# Designing a minibinder for a streptococcal thioesterase domain

The target is a thioesterase domain-containing protein from Streptococcus, possibly one domain of it. Its binding site spans strands, a helix and neighbouring loops.

Target sequence: MSDNHLHEIRVFENFDMVSFEKGHVIVTTEVVDKSLNYYGFAHGGYIFTLCDQISGLVSISTGFDAVTLQSSINYLKSGKLGDTLLIDGRCVHDGRTTKVVDVTVTNQLKQEVAKATFTMFVTGKRKDD

Starting 63-residue minibinder: MHLSFFTIYLGDGYTATATLKDAKGDGNTRKLDMKYYKDGKLIRTADVTMILDKDNRLFFIES

In silico complex, binder last:
């Protein structure tokens, strides 16, 4: 039997959109039991995915669909069950073919949980309604 | 086993990079080359498939 395992994590089950502005998106979410690793802290993949999804929303806020080409993330402090995480994404380079998005994750005590940078590749322009 | 992979994300000094290998279809599935660092030193690499379904369930497949 292969050692590859499907691992299910829940994201955005209880998120609130705080701000959605061109090049700057802020959301909050609460860490729930289904988002924890084996040691009872917020799963590293969960934190990464929050950042990645926000980077996509930041790209959308500038009028474009994009995919993440490359990212890096620094894990600075563990998230805990019941923490409210604030995820702040800001476009710091709004290029024609690439965008760069900085993301910070802070907890309810304003302590930094993670910081990430995402390089996005533009895949299309969004159509205005 | 994903437990050993994610237990290294317990605090300060950990960094990860993700490089896109393939984005399938509707963009809900991503295949990533992952590199994990402790204090700037590479400690693990993995191929990861991330799937985010329409019900906000995130699935990871690591090899």

All structures and binding outcomes here are computed, not measured. Each variant is compared with the parent sequence, the best design so far, and its swaps are kept only if it does better. Residues belong to the binder unless marked as the target's.

## T15→S and A16→D

Problem: In the first strand, T15 has no steady contact and A16 rests against target Y75. What do these swaps do?

Solution: Predicted affinity holds about level, so the parent sequence stays. S15 grazes target Y75, while D16 packs against it and adds a backbone hydrogen bond, without evident benefit.

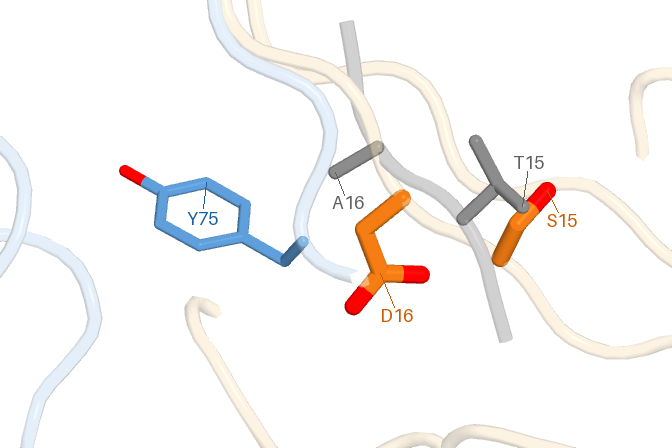
A16→D and T15→S near target Y75, old binder overlaid on the new pose, with old side chains gray, new ones orange and target residues blue. Here and below, any dashes link polar atoms that lie close in one sampled model; the text goes by what most predictions agree on, which may be fewer bonds.

## Y9→P and L20→N

Problem: Loop residue Y9 only brushes target S78, and strand residue L20 lies against target T68. Does binding change?

Solution: The variant outperforms in silico and becomes the parent sequence. P9 packs against target Y39 and F41, while N20 hydrogen-bonds to the backbone of target T68 and pairs backbones with target L69. Proline suits aromatic faces and asparagine suits exposed backbone, so either could help.

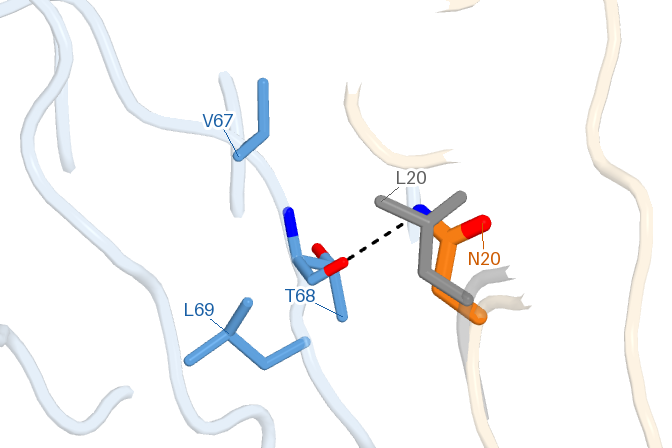
L20→N beside target V67, T68 and L69.

## T19→L and M50→N

Problem: T19 grazes target L69 and Q70, and M50, in the third strand, contacts target F48. How does the variant fare?

Solution: Predicted affinity falls steeply, and no reliable pose emerges. A polar amide may be a poor partner for target F48, though L19 could also be responsible.

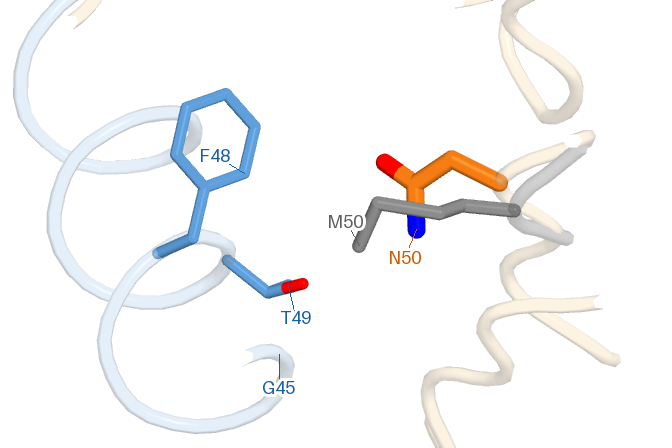
M50→N near target G45, F48 and T49, with the variant overlaid on the earlier pose.

## Y14→L, A18→H and R30→H

Problem: Y14 and A18 pair backbones with target Y75 and S71 and pack against target Y75 and F48, respectively. R30 forms a salt bridge with target D52. What follows?

Solution: The swaps are predicted to impair binding severely, leaving no dependable pose. Possible causes include lost aromatic packing, crowding at position 18 and loss of the salt bridge, since histidine is short and mostly neutral.

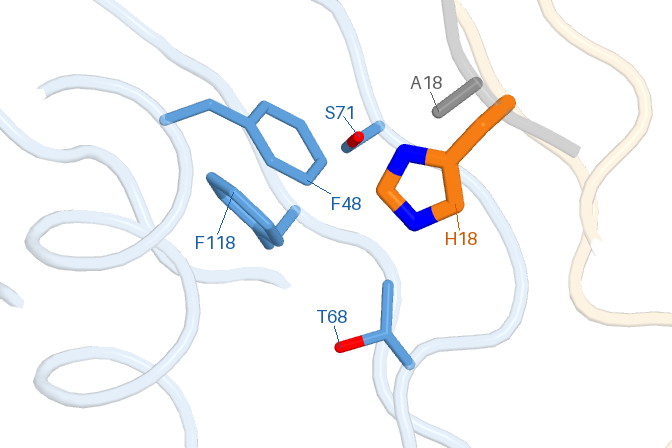
A18→H among target F48, T68, S71 and F118.

## F6→W and T7→D

Problem: In the opening loop, F6 contacts target H43 and G45, while T7 skims target N37, Y38 and H43. What is the effect?

Solution: Predicted affinity rises, and both swaps carry forward. W6 covers target H43, G44 and G45 and forms a backbone hydrogen bond with target G44, while D7 rests on target Y38. Glycines leave a flat surface that plausibly suits a broad ring, although neither swap is tested alone.

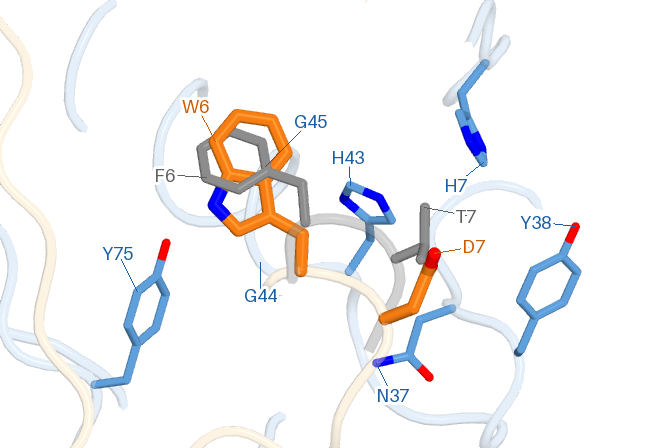
F6→W and T7→D with target H7, N37, Y38, H43, G44, G45 and Y75.

## W6→F, T19→D and N20→L

Problem: W6 covers target H43 to G45, T19 grazes target L69 and Q70, and N20 bonds to the backbone of target T68 and L69. Which way does binding move?

Solution: This variant underperforms in silico. F6 loses touch with target G45, L20 pairs with target S71 instead, and D19 hydrogen-bonds to target S72. The altered strand pairing or smaller ring may outweigh that new bond.

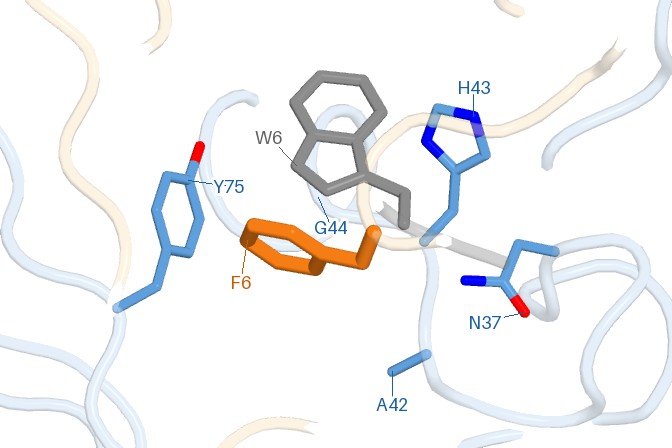
W6→F near target N37, A42, H43, G44 and Y75, old binder overlaid on the new pose.

## D7→N, D12→F and E62→D

Problem: D7 rests on target Y38, while D12 and E62 make backbone hydrogen bonds with target L76 and H5. What happens?

Solution: Predicted affinity falls sharply. N7 adds a hydrogen bond to target Y38, but F12 and D62 hold no steady contacts, and L10 loses its backbone pairing with target S78. Phenylalanine may disturb a turn that aspartate supports.

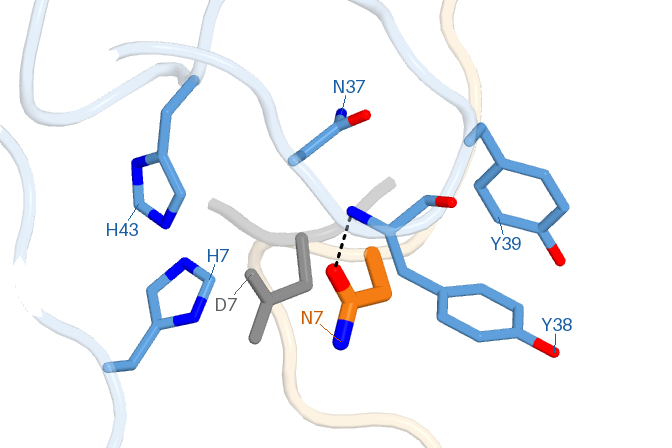
D7→N with target H7, N37, Y38, Y39 and H43.

## T19→D, A23→I and D47→N

Problem: T19 grazes target L69 and Q70, loop residue A23 hardly reaches target V67 and L69, and D47 has no steady contact. How do the swaps compare?

Solution: Together they are predicted to improve binding, giving a new parent sequence. I23 packs against target V67, L69 and F121, D19 hydrogen-bonds to target Q70, and N47 stays clear of the target. Filling that hydrophobic patch is a plausible, though unisolated, cause.

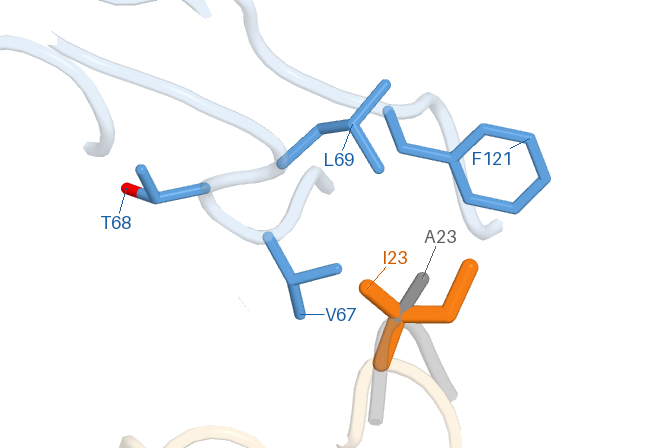
A23→I beside target V67, T68, L69 and F121.

## A16→Q and L58→Q

Problem: A16 pairs backbones with target I73. L58, in the fourth strand, packs against target I9, V11 and T49. What do two glutamines do?

Solution: Predicted affinity falls. Q16 and Q58 gain hydrogen bonds to target Y75 and T49, respectively, but position 58 loses target V11 and A18 loses target F48. The polar bonds probably fail to repay the lost hydrophobic packing.

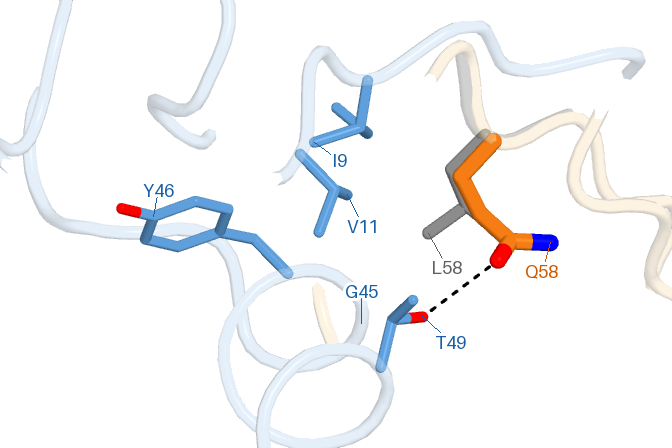
L58→Q among target I9, V11, G45, Y46 and T49.

## L10→V and A16→V

Problem: Loop residue L10 packs against target Y75 and pairs backbones with target S78, while A16 pairs with target I73. Does valine change matters?

Solution: The pair underperforms in silico. V16 adds packing against target I73 and Y75, but V10 keeps only part of the bonding to target S78, and W6 loses its bond to target G44. Branching near the backbone may distort the loop.

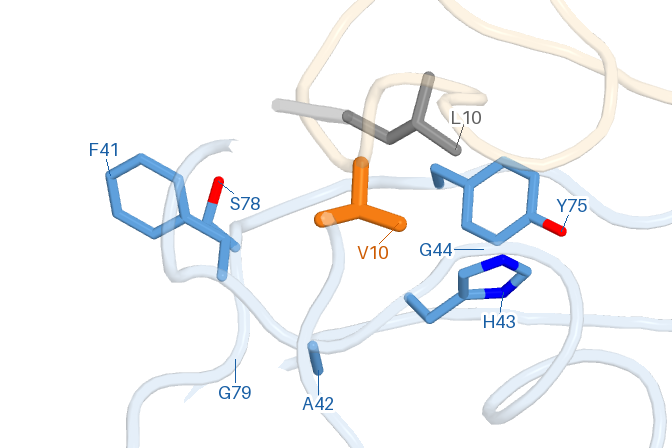
L10→V with target F41, A42, H43, G44, Y75, S78 and G79.

## H2→D and L10→Q

Problem: H2 has no steady contact, whereas L10 engages target Y75 and S78. What results?

Solution: Binding is predicted to be heavily impaired, and the pose shifts. D2 makes no steady contact either, while Q10 and F5 both leave target Y75. Losing leucine's hydrophobic support seems the likelier cause.

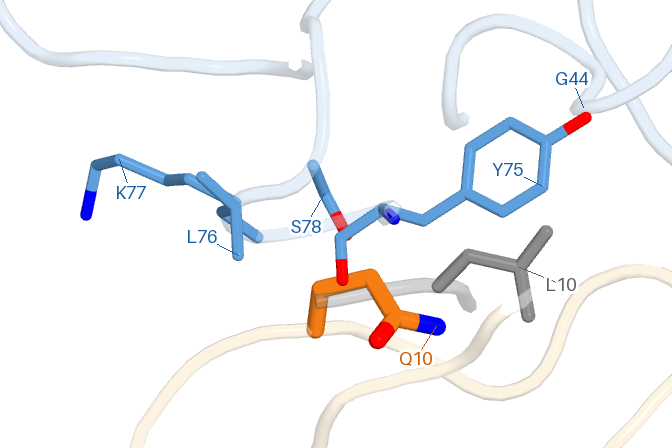
L10→Q near target G44, Y75, L76, K77 and S78.

## P9→A, F59→H and F60→R

Problem: P9 contacts target Y39 and F41, and F59 contacts target L6 and E8. F60 pairs backbones with target H7 and packs against target H7, I9 and H43. What is the outcome?

Solution: Predicted affinity falls. A9 retains only target F41, H59 merely skims the target, and R60 touches only target L6, losing the backbone pairing. The fourth strand probably benefits from nonpolar rings, though the smaller A9 may contribute.

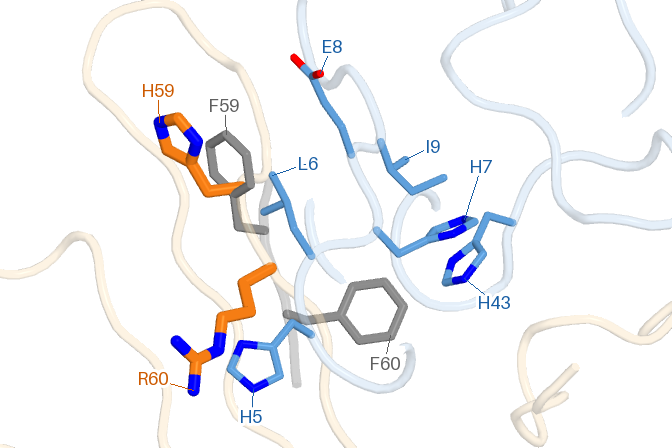
F60→R and F59→H with target H5, L6, H7, E8, I9 and H43.

## R30→N and L58→N

Problem: R30, in the second strand, forms a salt bridge with target D52, and L58 packs against target I9, V11 and T49. How do asparagines perform?

Solution: They underperform badly in silico. N30 loses the salt bridge and only brushes target V67, while N58 keeps its backbone pairing but packs against target T49 alone. Asparagine likely supplies neither the charge nor the hydrophobic bulk these sites favor.

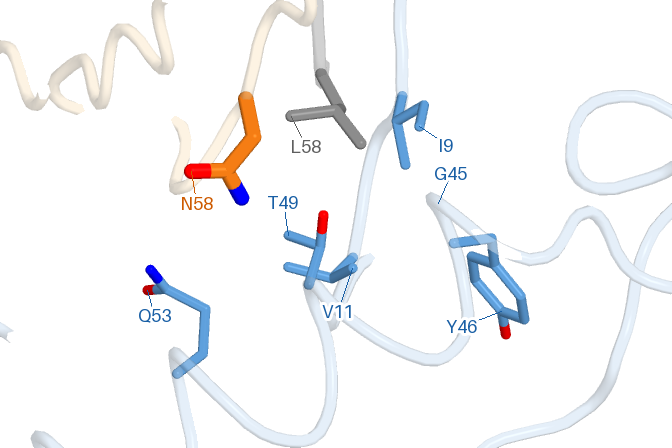
L58→N among target I9, V11, G45, Y46, T49 and Q53.

## I8→V, A18→E and D19→L

Problem: I8's backbone bonds to target N37, A18 packs against target F48, and D19 bonds to target Q70. What changes?

Solution: Predicted affinity falls a long way. V8 keeps its bond, but L19 loses the one to target Q70. E18 trades target F48 for a hydrogen bond to target S71 and sits near target D52, where like charges probably repel.

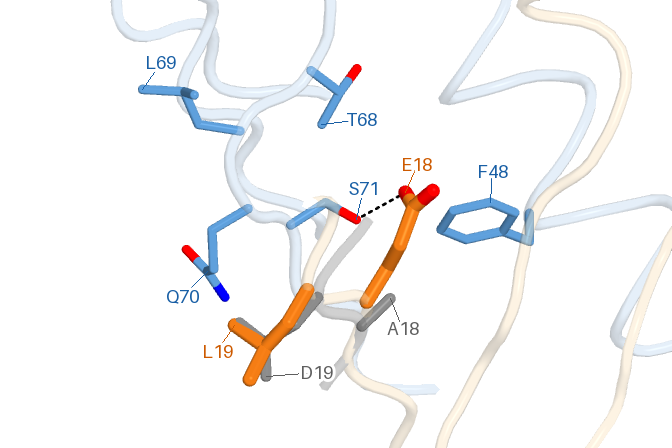
A18→E and D19→L with target F48, T68, L69, Q70 and S71.

## W6→F and L10→S

Problem: W6 covers target H43 to G45 and now also hydrogen-bonds to target Y75. L10 engages target Y75 and S78. What do smaller side chains do?

Solution: They are predicted to impair binding greatly. F6 still covers the glycines but has no ring nitrogen to bond with target Y75, and S10 loses the bonds to target S78. F5, I8 and P9 shed contacts too, suggesting a loosened loop.

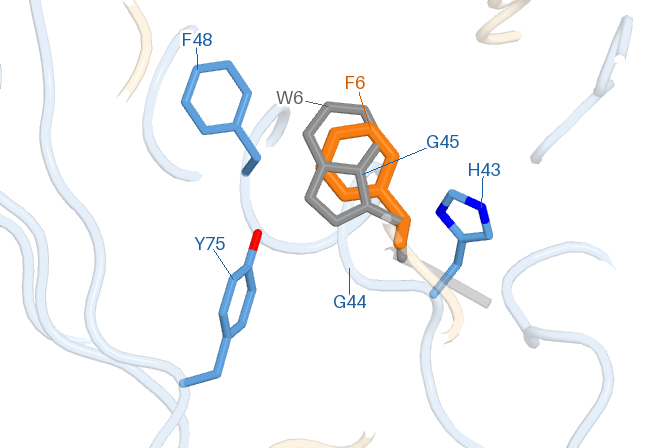
W6→F near target H43, G44, G45, F48 and Y75.

## W6→F and L10→V

Problem: W6 and L10 both touch target Y75, and their backbones pair with target G44 and S78, respectively. How does this combination fare?

Solution: Predicted affinity falls steeply, and the pose moves. V10 packs along target Y75 to S78, yet both backbone pairings and the hydrogen bond to target Y75 disappear. L10→V does less harm alongside A16→V, which hints that W6 matters.

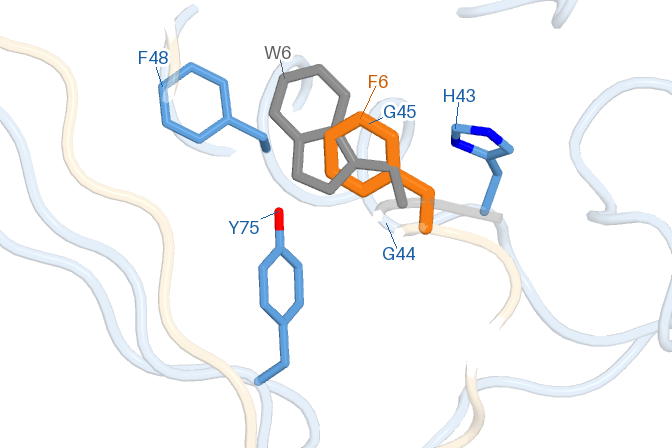
W6→F with target H43, G44, G45, F48 and Y75.

## What the target favors

The best design carries F6→W, T7→D, Y9→P, T19→D, L20→N, A23→I and D47→N. It far outperforms the start in silico, with a confidently predicted interface.

Final sequence: MHLSFWDIPLGDGYTATADNKDIKGDGNTRKLDMKYYKDGKLIRTANVTMILDKDNRLFFIES

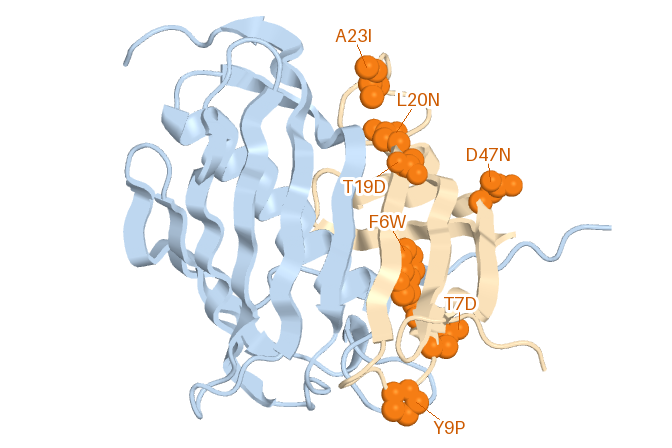
The final complex, with the target pale blue, the binder pale orange and side chains that differ from the start as orange spheres.

Because swaps come in groups, individual preferences remain inferences. The predictions favor backbone pairing on two fronts: binder positions 14 to 20 along target L69 to Y75, and 56 to 60 along target H7 to V11. In the loop, they favor a broad ring at 6 over the target's glycines, proline at 9 against target Y39 and F41, and leucine at 10 beside target Y75.

Elsewhere, they favor small A18 and nonpolar M50 against target F48, hydrogen-bonding side chains at 19 and 20, isoleucine at 23 on the hydrophobic patch, arginine at 30 opposite target D52, and hydrophobic residues at 58 to 60. They disfavor replacing L10, putting bulk or negative charge at 18, and trading hydrophobic packing or the salt bridge for neutral polar side chains.